# Editing a helical minibinder against a nucleotidyltransferase domain

The starting design was an 82-residue, three-helix minibinder, and its target was a nucleotidyltransferase domain-containing protein from Eubacteriales.

Target sequence: MKNSQLENKLREFINGVDREYPIELAYLFGSYARGTENSQSDIDIALLFQNQYTKYEELIIRGQIIDKGLSVFSRPIDLVSLNSAPPLLKYEIIGDSLILKDSKTRSSFESLAIREYFDFQYYSRIYNEAVISRIRNDDYFAKKVE

Starting binder sequence: MYKRYIRRIIEKGDEEDVIFFLSFELDDAREIERELRKRLKENPKDKKEAKRVRRLLIEIEDHIEDLAYMLEYEIREAVRKR

Structure prediction before any mutation:
């Protein structure tokens, strides 16, 4: 983290969001977490909400938080909901991030995310082999007609 | 949405993980599109919500197009290599 002033603003911003949409965990990730940001970089934030929201509700809440961030920061905020994020994205975030809001559930959340990622990898290989095989069989039959 | 993160994942990810990931994201995006269209069809009296839903539909339709394009590309590359 190159900018402790920015980090303090982010924690204050997260506290404000928490009062309206209770937050279990908040992470800073991406270029700002790595210290590789430039003047064109977005501020990447991931939130684990305490409440269960529908996908529509998450989309609305995400937009509201991003809009509030525009009035606070000099760069746009991009927001990921960890409640609905795909396993690969969760795995990337927890492995390369800085905590903005911690909780007792962090280790359980991260352990589950890692397990989901390994399950994802197992099924993705089976899925990919099936897709590739199906397409090659179609191409193979097309060539035989020639 | 996650467009920039998706591209980073594609660049870092194993080719096999990318196809399944994109397939899953495309299915998820299409489900969101269906939910948004349902909300417009059921016609809330809240004009602000209706305007917001229409804007979100434009965004999700663009996202679906991007995902479909990336998925087709990744599948073609995977087939070509094998």
């Amino acid at each position: 983290m190159k900018n402790s002033q920015l980090e303090n603003k982010l924690r204050e911003f997260i506290n404000g969001v928490d009062r309206e949409y209770p937050i279990e965990l908040a992470y800073l990730f991406g270029s700002y977490a790595r210290g590789t940001e430039n003047s064109q970089s977005d501020i990447d934030i991931a939130l684990l909400f305490q409440n269960q929201y529908t996908k529509y509700e998450e989309l609305i809440i995400r937009g509201q938080i991003i809009d509030k961030g525009l009035s606070v920061f000099s760069r746009p905020i991009d927001l990921v909901s960890l409640n609905s994020a795909p396993p690969l994205l969760k795995y990337e975030i927890i492995g390369d991030s800085l905590i903005l809001k911690d909780s007792k559930t962090r280790s359980s959340f991260e352990s589950l995310a890692i397990r989901e990622y390994f399950d994802f990898q197992y099924y993705s290989r089976i899925y990919n082999e099936a897709v590739i095989s199906r397409i090659r069989n179609d191409d193979y039959f097309a060539k035989k007609v020639e | 949405m996650y467009k920039r993160y998706i591209r980073r994942i594609i660049e870092k990810g194993d080719e096999e993980d990318v196809i399944f990931f994109l397939s899953f994201e495309l299915d998820d995006a299409r489900e969101i599109e269906r939910e948004l269209r349902k909300r417009l069809k059921e016609n809330p009296k809240d004009k602000k919500e209706a305007k917001r839903v229409r804007r979100l539909l434009i965004e999700i339709e663009d996202h679906i197009e991007d995902l479909a394009y990336m998925l087709e590309y990744e599948i073609r590359e995977a087939v070509r290599k094998r």

Helix 1 lay against the target's strand residues Asp44, Asp78 and Val80 and the nearby Leu88 and Leu89. Helix 2 ran past the target's Phe120 and Tyr127 toward Lys55 and Tyr56. Helix 3 touched the target's Tyr56, Leu59 and Ile60, with its far end on Ile132 and Ile135.

All structures and binding changes here were computed, and none was checked by experiment. Each design was compared with the parent sequence, meaning the best one up to that point.

## Design 1: M1S and L36F

The binder's Met1 grazed the target's Leu59, Arg62 and Asp78, while Leu36 in helix 2 rested on the target's Tyr56. With M1S and L36F, the design came out behind in the prediction and was dropped. It had no reliable placement on the target, so contacts could not explain the result.

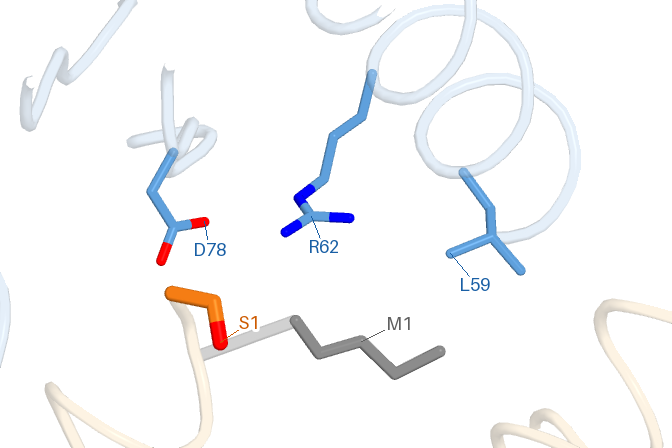
M1S near target Leu59, Arg62 and Asp78, with the variant laid onto the earlier pose, the old side chain gray, the new one orange and target residues blue. Each close-up shows one of several predicted models, with close polar atoms joined by dashes; some don't hold up in repeat predictions, and the text doesn't count them.

## Design 2: M1S and R52I

Here M1S was paired with R52I, replacing a helix 3 arginine that leaned on the target's Ile60. The predicted effect was positive, and both edits were kept. Ile52 covered the target's Ile60 and Gly63, while Ser1 brushed Asp42, Asp44 and Asp78. A branched hydrocarbon plausibly suited the exposed helix surface at a glycine. The shared M1S also cast suspicion on L36F in design 1.

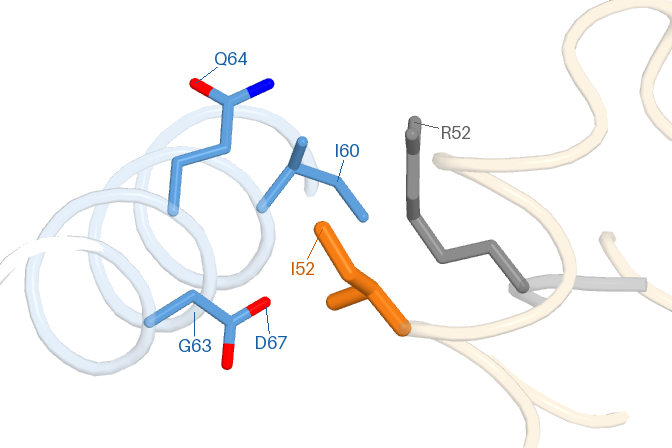
R52I beside target Ile60, Gly63, Gln64 and Asp67.

## Design 3: E16G and E31H

E16G removed a helix 2 glutamate that formed a salt bridge with the target's Arg125 but also sat near its Glu129. E31H changed a residue that by then had no steady partner. This design was superior by the score and became the parent sequence. Gly16 retained a backbone hydrogen bond to the target's Asn128, the binder's Asp17 gained one to Ser124, and His31 stayed unengaged. Relief of repulsion from Glu129 may have outweighed the lost salt bridge.

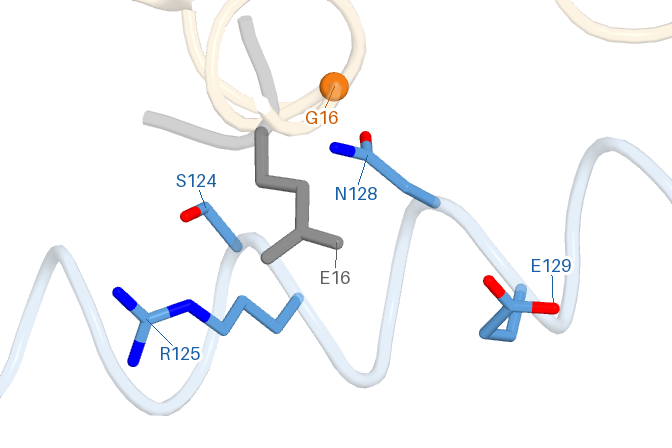
E16G with target Ser124, Arg125, Asn128 and Glu129.

## Design 4: R39W and V79Y

R39W and V79Y put aromatic rings where the binder's Arg39 had met the target's Tyr56 and Val79, late in helix 3, had met Ile135. The pair was expected to reduce affinity sharply and was discarded. No dependable complex emerged. Crowding was a possible cause, but neither site could be singled out.

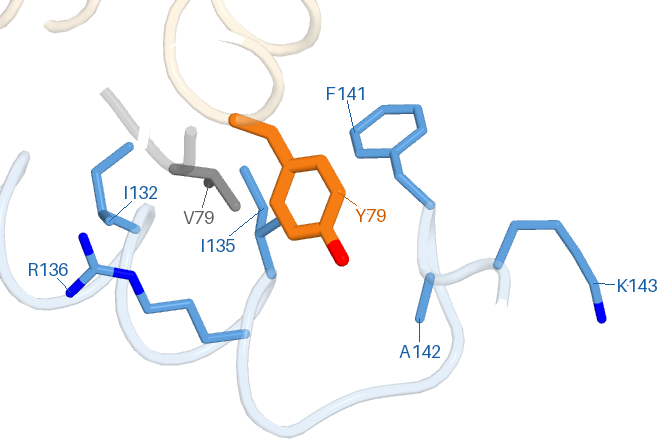
V79Y near target Ile132, Ile135 and Arg136.

## Design 5: F21L and S23N

In helix 2, Phe21 spanned the target's Pro86, Leu88 and Phe120, and Ser23 sat against Tyr127. F21L with S23N proved inferior by the score, so the parent sequence stood. Leu21 reached only Leu88, and Asn23 found no stable partner. Leucine was probably too small to bridge the patch that the ring had covered.

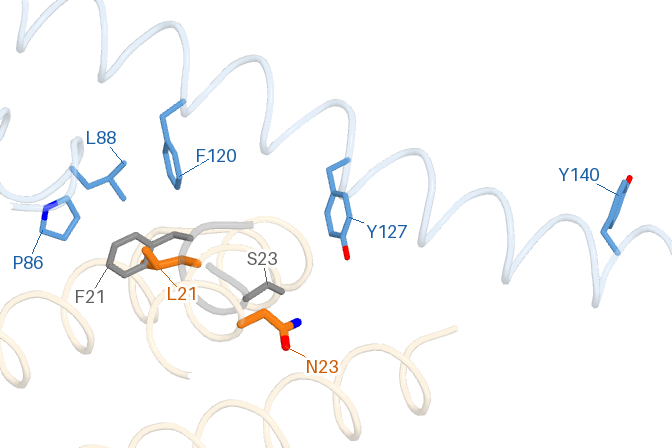
F21L and S23N with target Pro86, Leu88, Phe120 and Tyr127.

## Design 6: V18T and R39L

V18T altered a helix 2 valine with no persistent target contact, and R39L replaced the arginine lying on the target's Tyr56. The predicted effect was strongly negative, and neither edit survived. The binder's position was left uncertain. A second setback involving Arg39 suggested that it mattered, although a polar threonine might also have disturbed the binder's own fold.

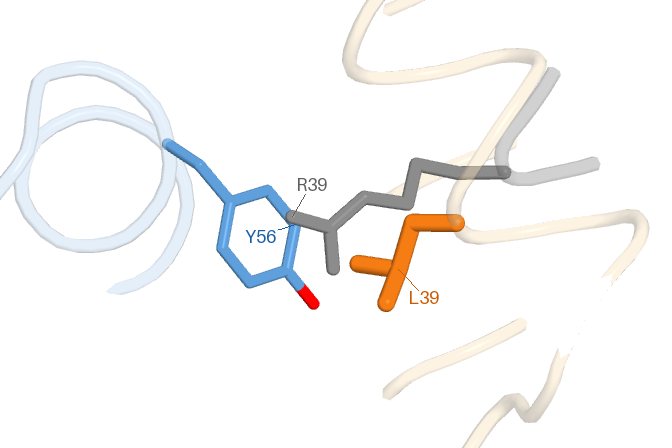
R39L next to target Tyr56.

## Design 7: Y2V and K48E

Y2V shrank a helix 1 tyrosine that now only skimmed the target's Asp78 and Pro86, while K48E reversed a helix 3 charge away from the interface. The design came out ahead in the prediction, and both edits carried forward. Val2 settled on the target's Asp78 and Val80, its backbone hydrogen-bonding to Asp44 and Asp78, and the binder's Tyr5 gained Gly30. The smaller side chain probably let the helix approach the strands. Glu48 made no steady contact, leaving its share unknown.

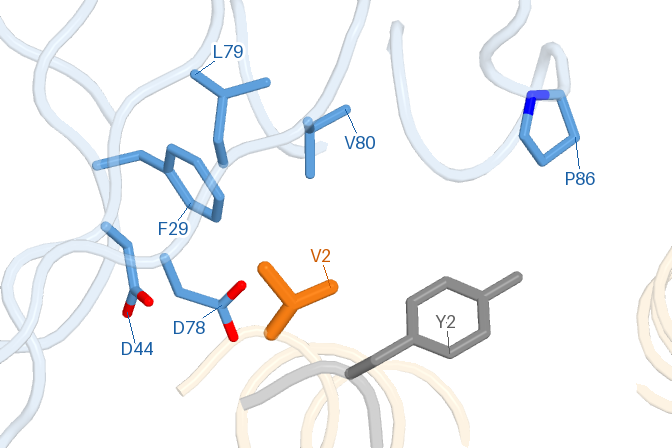
Y2V among target Phe29, Asp44, Asp78, Val80 and Pro86.

## Design 8: F20M and I52E

The binder's Phe20 lay across the target's Phe120, Ser124 and Tyr127, and Ile52 covered Ile60, Gly63 and Gln64. Combining F20M and I52E left the design far behind in the prediction, and it was set aside. Met20 kept that packing and added the target's Tyr123, though a backbone hydrogen bond to Asn128 went. Glu52 held only Ile60, so a carboxylate on this largely nonpolar patch seemed the likelier problem.

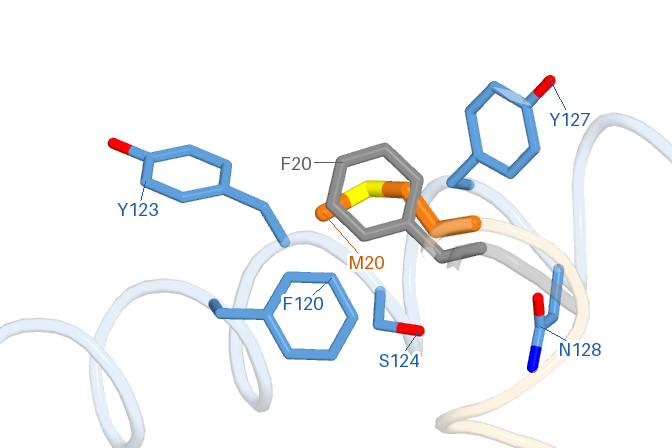
F20M with target Phe120, Tyr123, Ser124, Tyr127 and Asn128.

## Design 9: V2Y and I52S

V2Y restored tyrosine where valine had nestled against the target's Asp78 and Val80, and I52S shortened the side chain over Ile60, Gly63 and Gln64. A large reduction in affinity was expected, and the parent sequence stayed. Without a trustworthy pose, I could only infer that bulk at position 2 and lost hydrophobic cover at 52 might each have hurt.

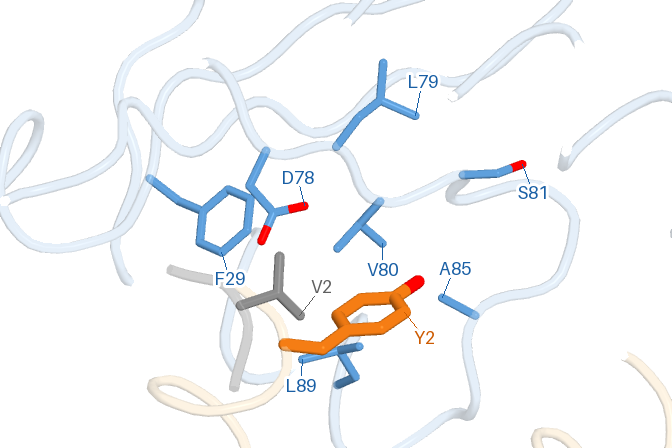
V2Y near target Phe29, Asp78, Val80 and Leu89, with the variant laid onto the earlier pose.

## Design 10: S1Y and L56M

The binder's Ser1 touched the target's Asp42 and hydrogen-bonded through its backbone to Asp44, while Leu56 in helix 3 met the target's Leu59. S1Y plus L56M was markedly inferior by the score and went no further. Met56 kept its partner, but Tyr1 shifted to the target's Asp78. The binder's Tyr5 lost a hydrogen bond, and Ile9 its packing, at the target's Glu92. The terminal ring may have displaced helix 1.

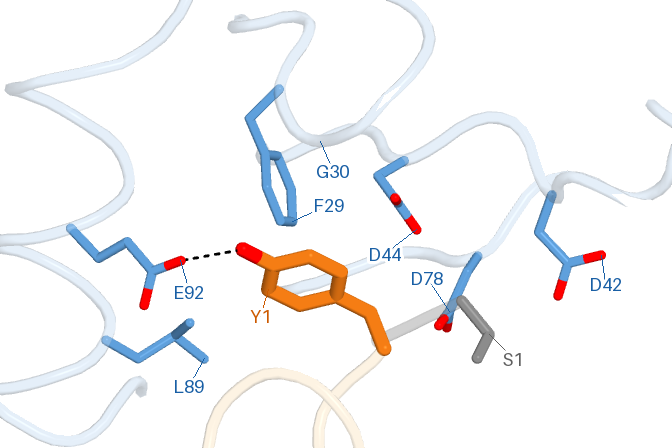
S1Y with target Asp42, Asp44, Asp78 and Glu92.

## Design 11: D28A and E49F

D28A removed a helix 2 aspartate with no steady partner. E49F replaced a helix 3 glutamate that hydrogen-bonded to the target's Tyr56 and lay against both that ring and Ile60. The predicted effect was heavily negative, and the pair was rejected. No credible pose resulted, though phenylalanine could not have supplied that side-chain hydrogen bond.

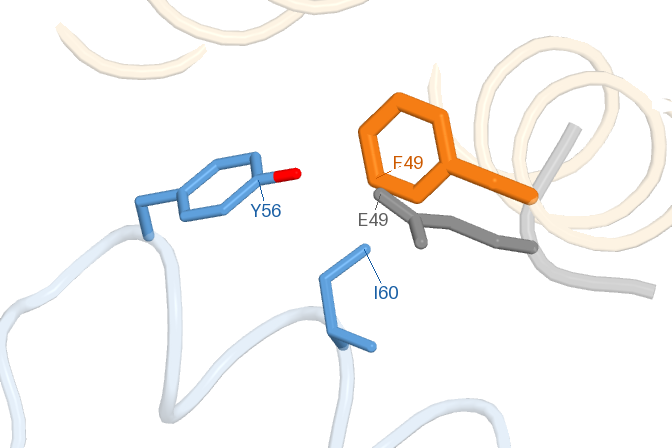
E49F beside target Tyr56 and Ile60.

## Design 12: E49Y and R82F

E49Y changed the same partner of the target's Tyr56, and R82F replaced the binder's last residue, which lightly touched Arg136. This design fell well behind in the prediction and was not kept. Again the docking was unresolved. Tyrosine's hydroxyl may have been a poor substitute for the carboxylate, though R82F could also have been responsible.

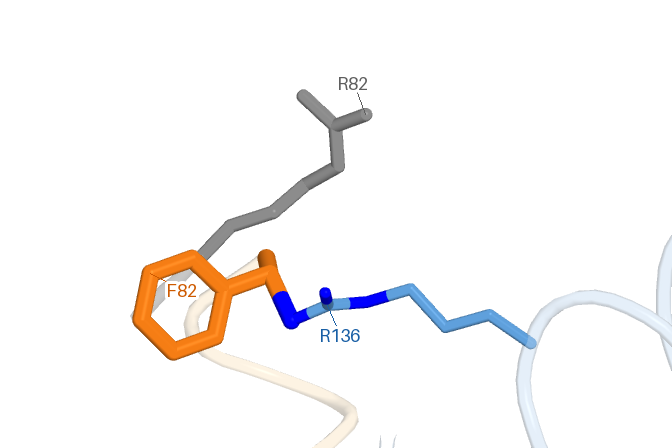
R82F next to target Arg136.

## Design 13: I6A and R8E

In helix 1, Ile6 brushed the target's Leu89, and Arg8 formed a salt bridge with Asp96 while lying against the like-charged Arg34. I6A with R8E was expected to reduce affinity, and both were dropped. Ala6 lost contact, Glu8 only grazed Arg34, and the binder's Ser1, Val2 and Tyr5 each lost hydrogen bonding. Removing the repulsion apparently did not compensate for a loosened helix.

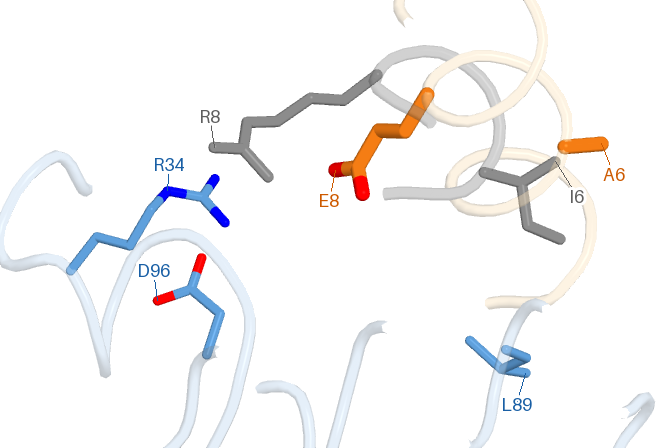
R8E and I6A with target Arg34, Leu89 and Asp96.

## Design 14: Y5L and E49R

The binder's Tyr5 sat among the target's Phe29, Gly30, Leu89, Glu92 and Ile93, hydrogen-bonding to the Glu92 backbone, and Glu49 engaged Tyr56 and Ile60. The predicted effect of Y5L and E49R was negative, leaving the parent sequence unchanged. Leu5 gave up Gly30, Leu89 and the hydrogen bond, while Arg49 retained only Ile60. Either loss of combined packing and polar bonding could have explained it.

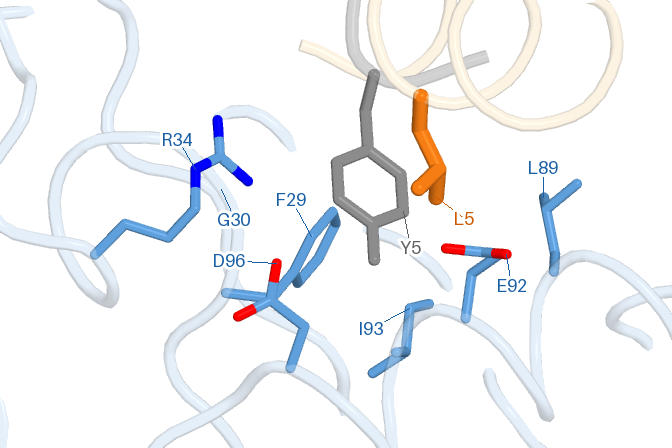
Y5L among target Phe29, Gly30, Leu89, Glu92 and Ile93.

## Design 15: D17E and F20V

D17E lengthened a helix 2 aspartate that hydrogen-bonded to the target's Tyr117 and Gln121 and touched Phe120. F20V trimmed the ring lying on Phe120, Ser124 and Tyr127. Together they were expected to enhance affinity, and both entered the parent sequence. Glu17 gave up Gln121 but now packed against Tyr117 as well as bonding to it. Val20 kept the old packing and added Tyr123. The binder's Phe24 also reached Tyr123, and its Glu15 bonded to Asn128. Helix 2 may have seated more closely, though the binder's Ser1, Arg8 and Gly16 lost polar contacts.

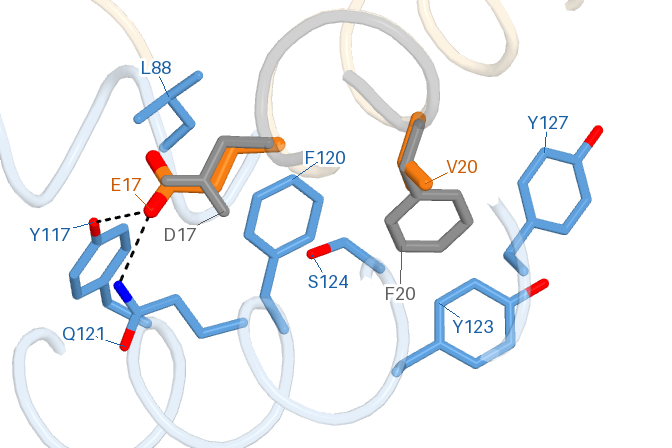
D17E and F20V with target Tyr117, Phe120, Gln121, Tyr123, Ser124 and Tyr127.

## Design 16: S23M and D28L

S23M and D28L placed hydrophobic side chains where the binder's Ser23 and Asp28 had just reached the target's Tyr127 and Lys55, respectively. By the score, the result was far inferior, and it was discarded. Met23 packed against Tyr127, but Leu28 had no steady partner. The binder's Val20 and Phe24 left Tyr123, and Glu15 left Asn128. Methionine may have propped helix 2 away from the target.

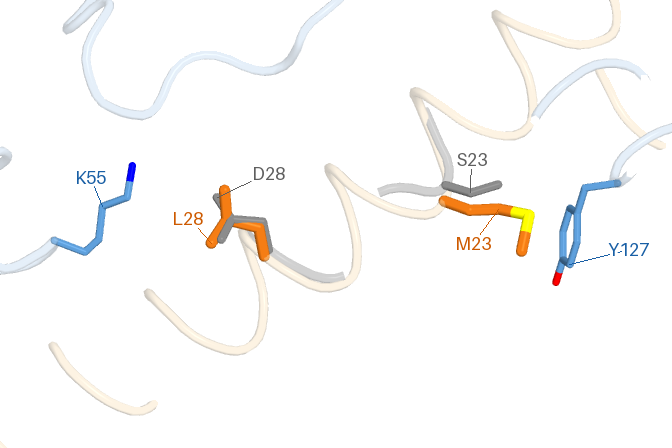
S23M and D28L near target Tyr127 and Lys55.

## Design 17: I9L and H31D

The binder's Ile9 rested on the target's Leu88 and Glu92, whereas His31 had no regular contact. I9L with H31D came out behind in the prediction and was not retained. Leu9 exchanged Leu88 for Leu89, and Asp31 remained unengaged. These modest contact changes offered no clear explanation.

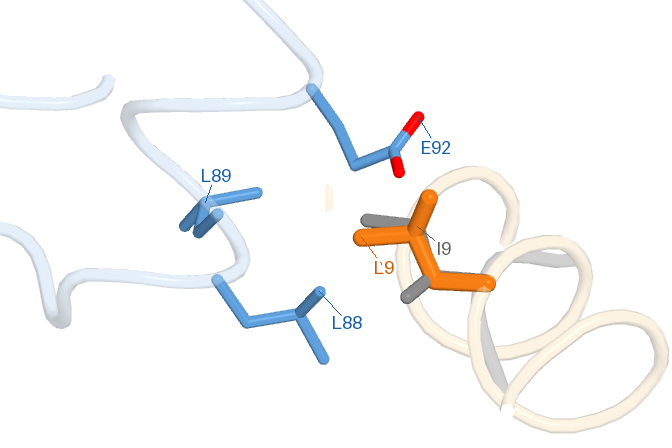
I9L with target Leu88, Leu89 and Glu92.

## Design 18: E15I and L36F

E15I replaced the glutamate hydrogen-bonded to the target's Asn128, and L36F enlarged the leucine on its Tyr56. The predicted effect was negative, so the parent sequence held. Ile15 made no lasting contact, while Phe36 reached both Tyr56 and the target's Leu59. The lost hydrogen bond may have outweighed that extra packing, or the ring may have fitted poorly, as suspected for design 1.

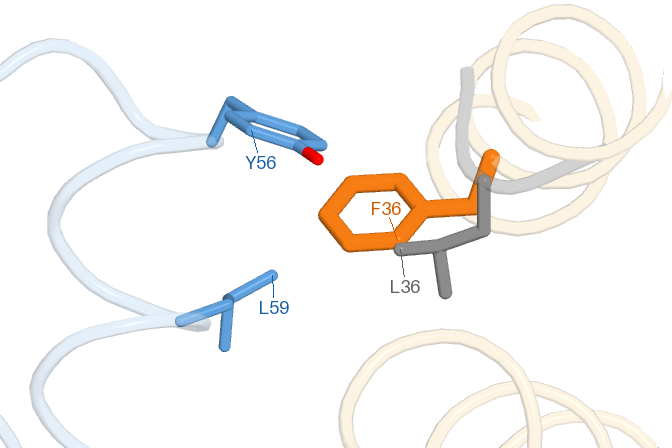
L36F beside target Tyr56 and Leu59.

## The resulting binder

Design 15 was the best overall, carrying M1S, Y2V, E16G, D17E, F20V, E31H, K48E and R52I. It came out far ahead of the start in the prediction, with a confidently modelled interface.

Final binder sequence: SVKRYIRRIIEKGDEGEVIVFLSFELDDARHIERELRKRLKENPKDKEEAKIVRRLLIEIEDHIEDLAYMLEYEIREAVRKR

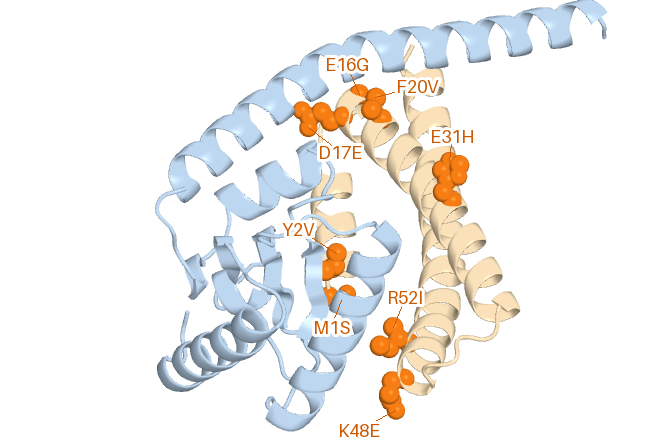
The final complex, with the target pale blue, the binder pale orange and side chains that differ from the start as orange spheres.

## What this target wants

Because edits came in pairs, these preferences remain inferences. On helix 1, the predictions favored small residues at binder positions 1 and 2, leaving the backbone close to the target's acidic strand residues. They also favored Tyr5, for its ring and hydroxyl, and Ile9 beside the target's Leu88.

Along the target's Tyr117 to Asn128 face, they favored binder glutamates at 15 and 17 for hydrogen bonding, glycine at 16, a compact Val20 and a small Ser23. Aromatic Phe21 and Phe24 covered the target's Pro86 and Leu88, and its Tyr123, respectively.

Around the target's Tyr56 and Ile60, the favored binder residues were Leu36, Arg39, a hydrogen-bonding Glu49 and a branched, nonpolar Ile52. The binder's Arg55, Glu59 and Arg82 added salt bridges to the target's Asp67, Arg62 and Glu129, while Val79 rested on Ile135.

The predictions argued against bulk at the binder's N terminus, polar residues at 52, and replacing Asp28, Arg39 or Glu49. Above all, they discouraged adding aromatic rings simply to cover more surface, since every design that introduced phenylalanine, tyrosine or tryptophan came out behind.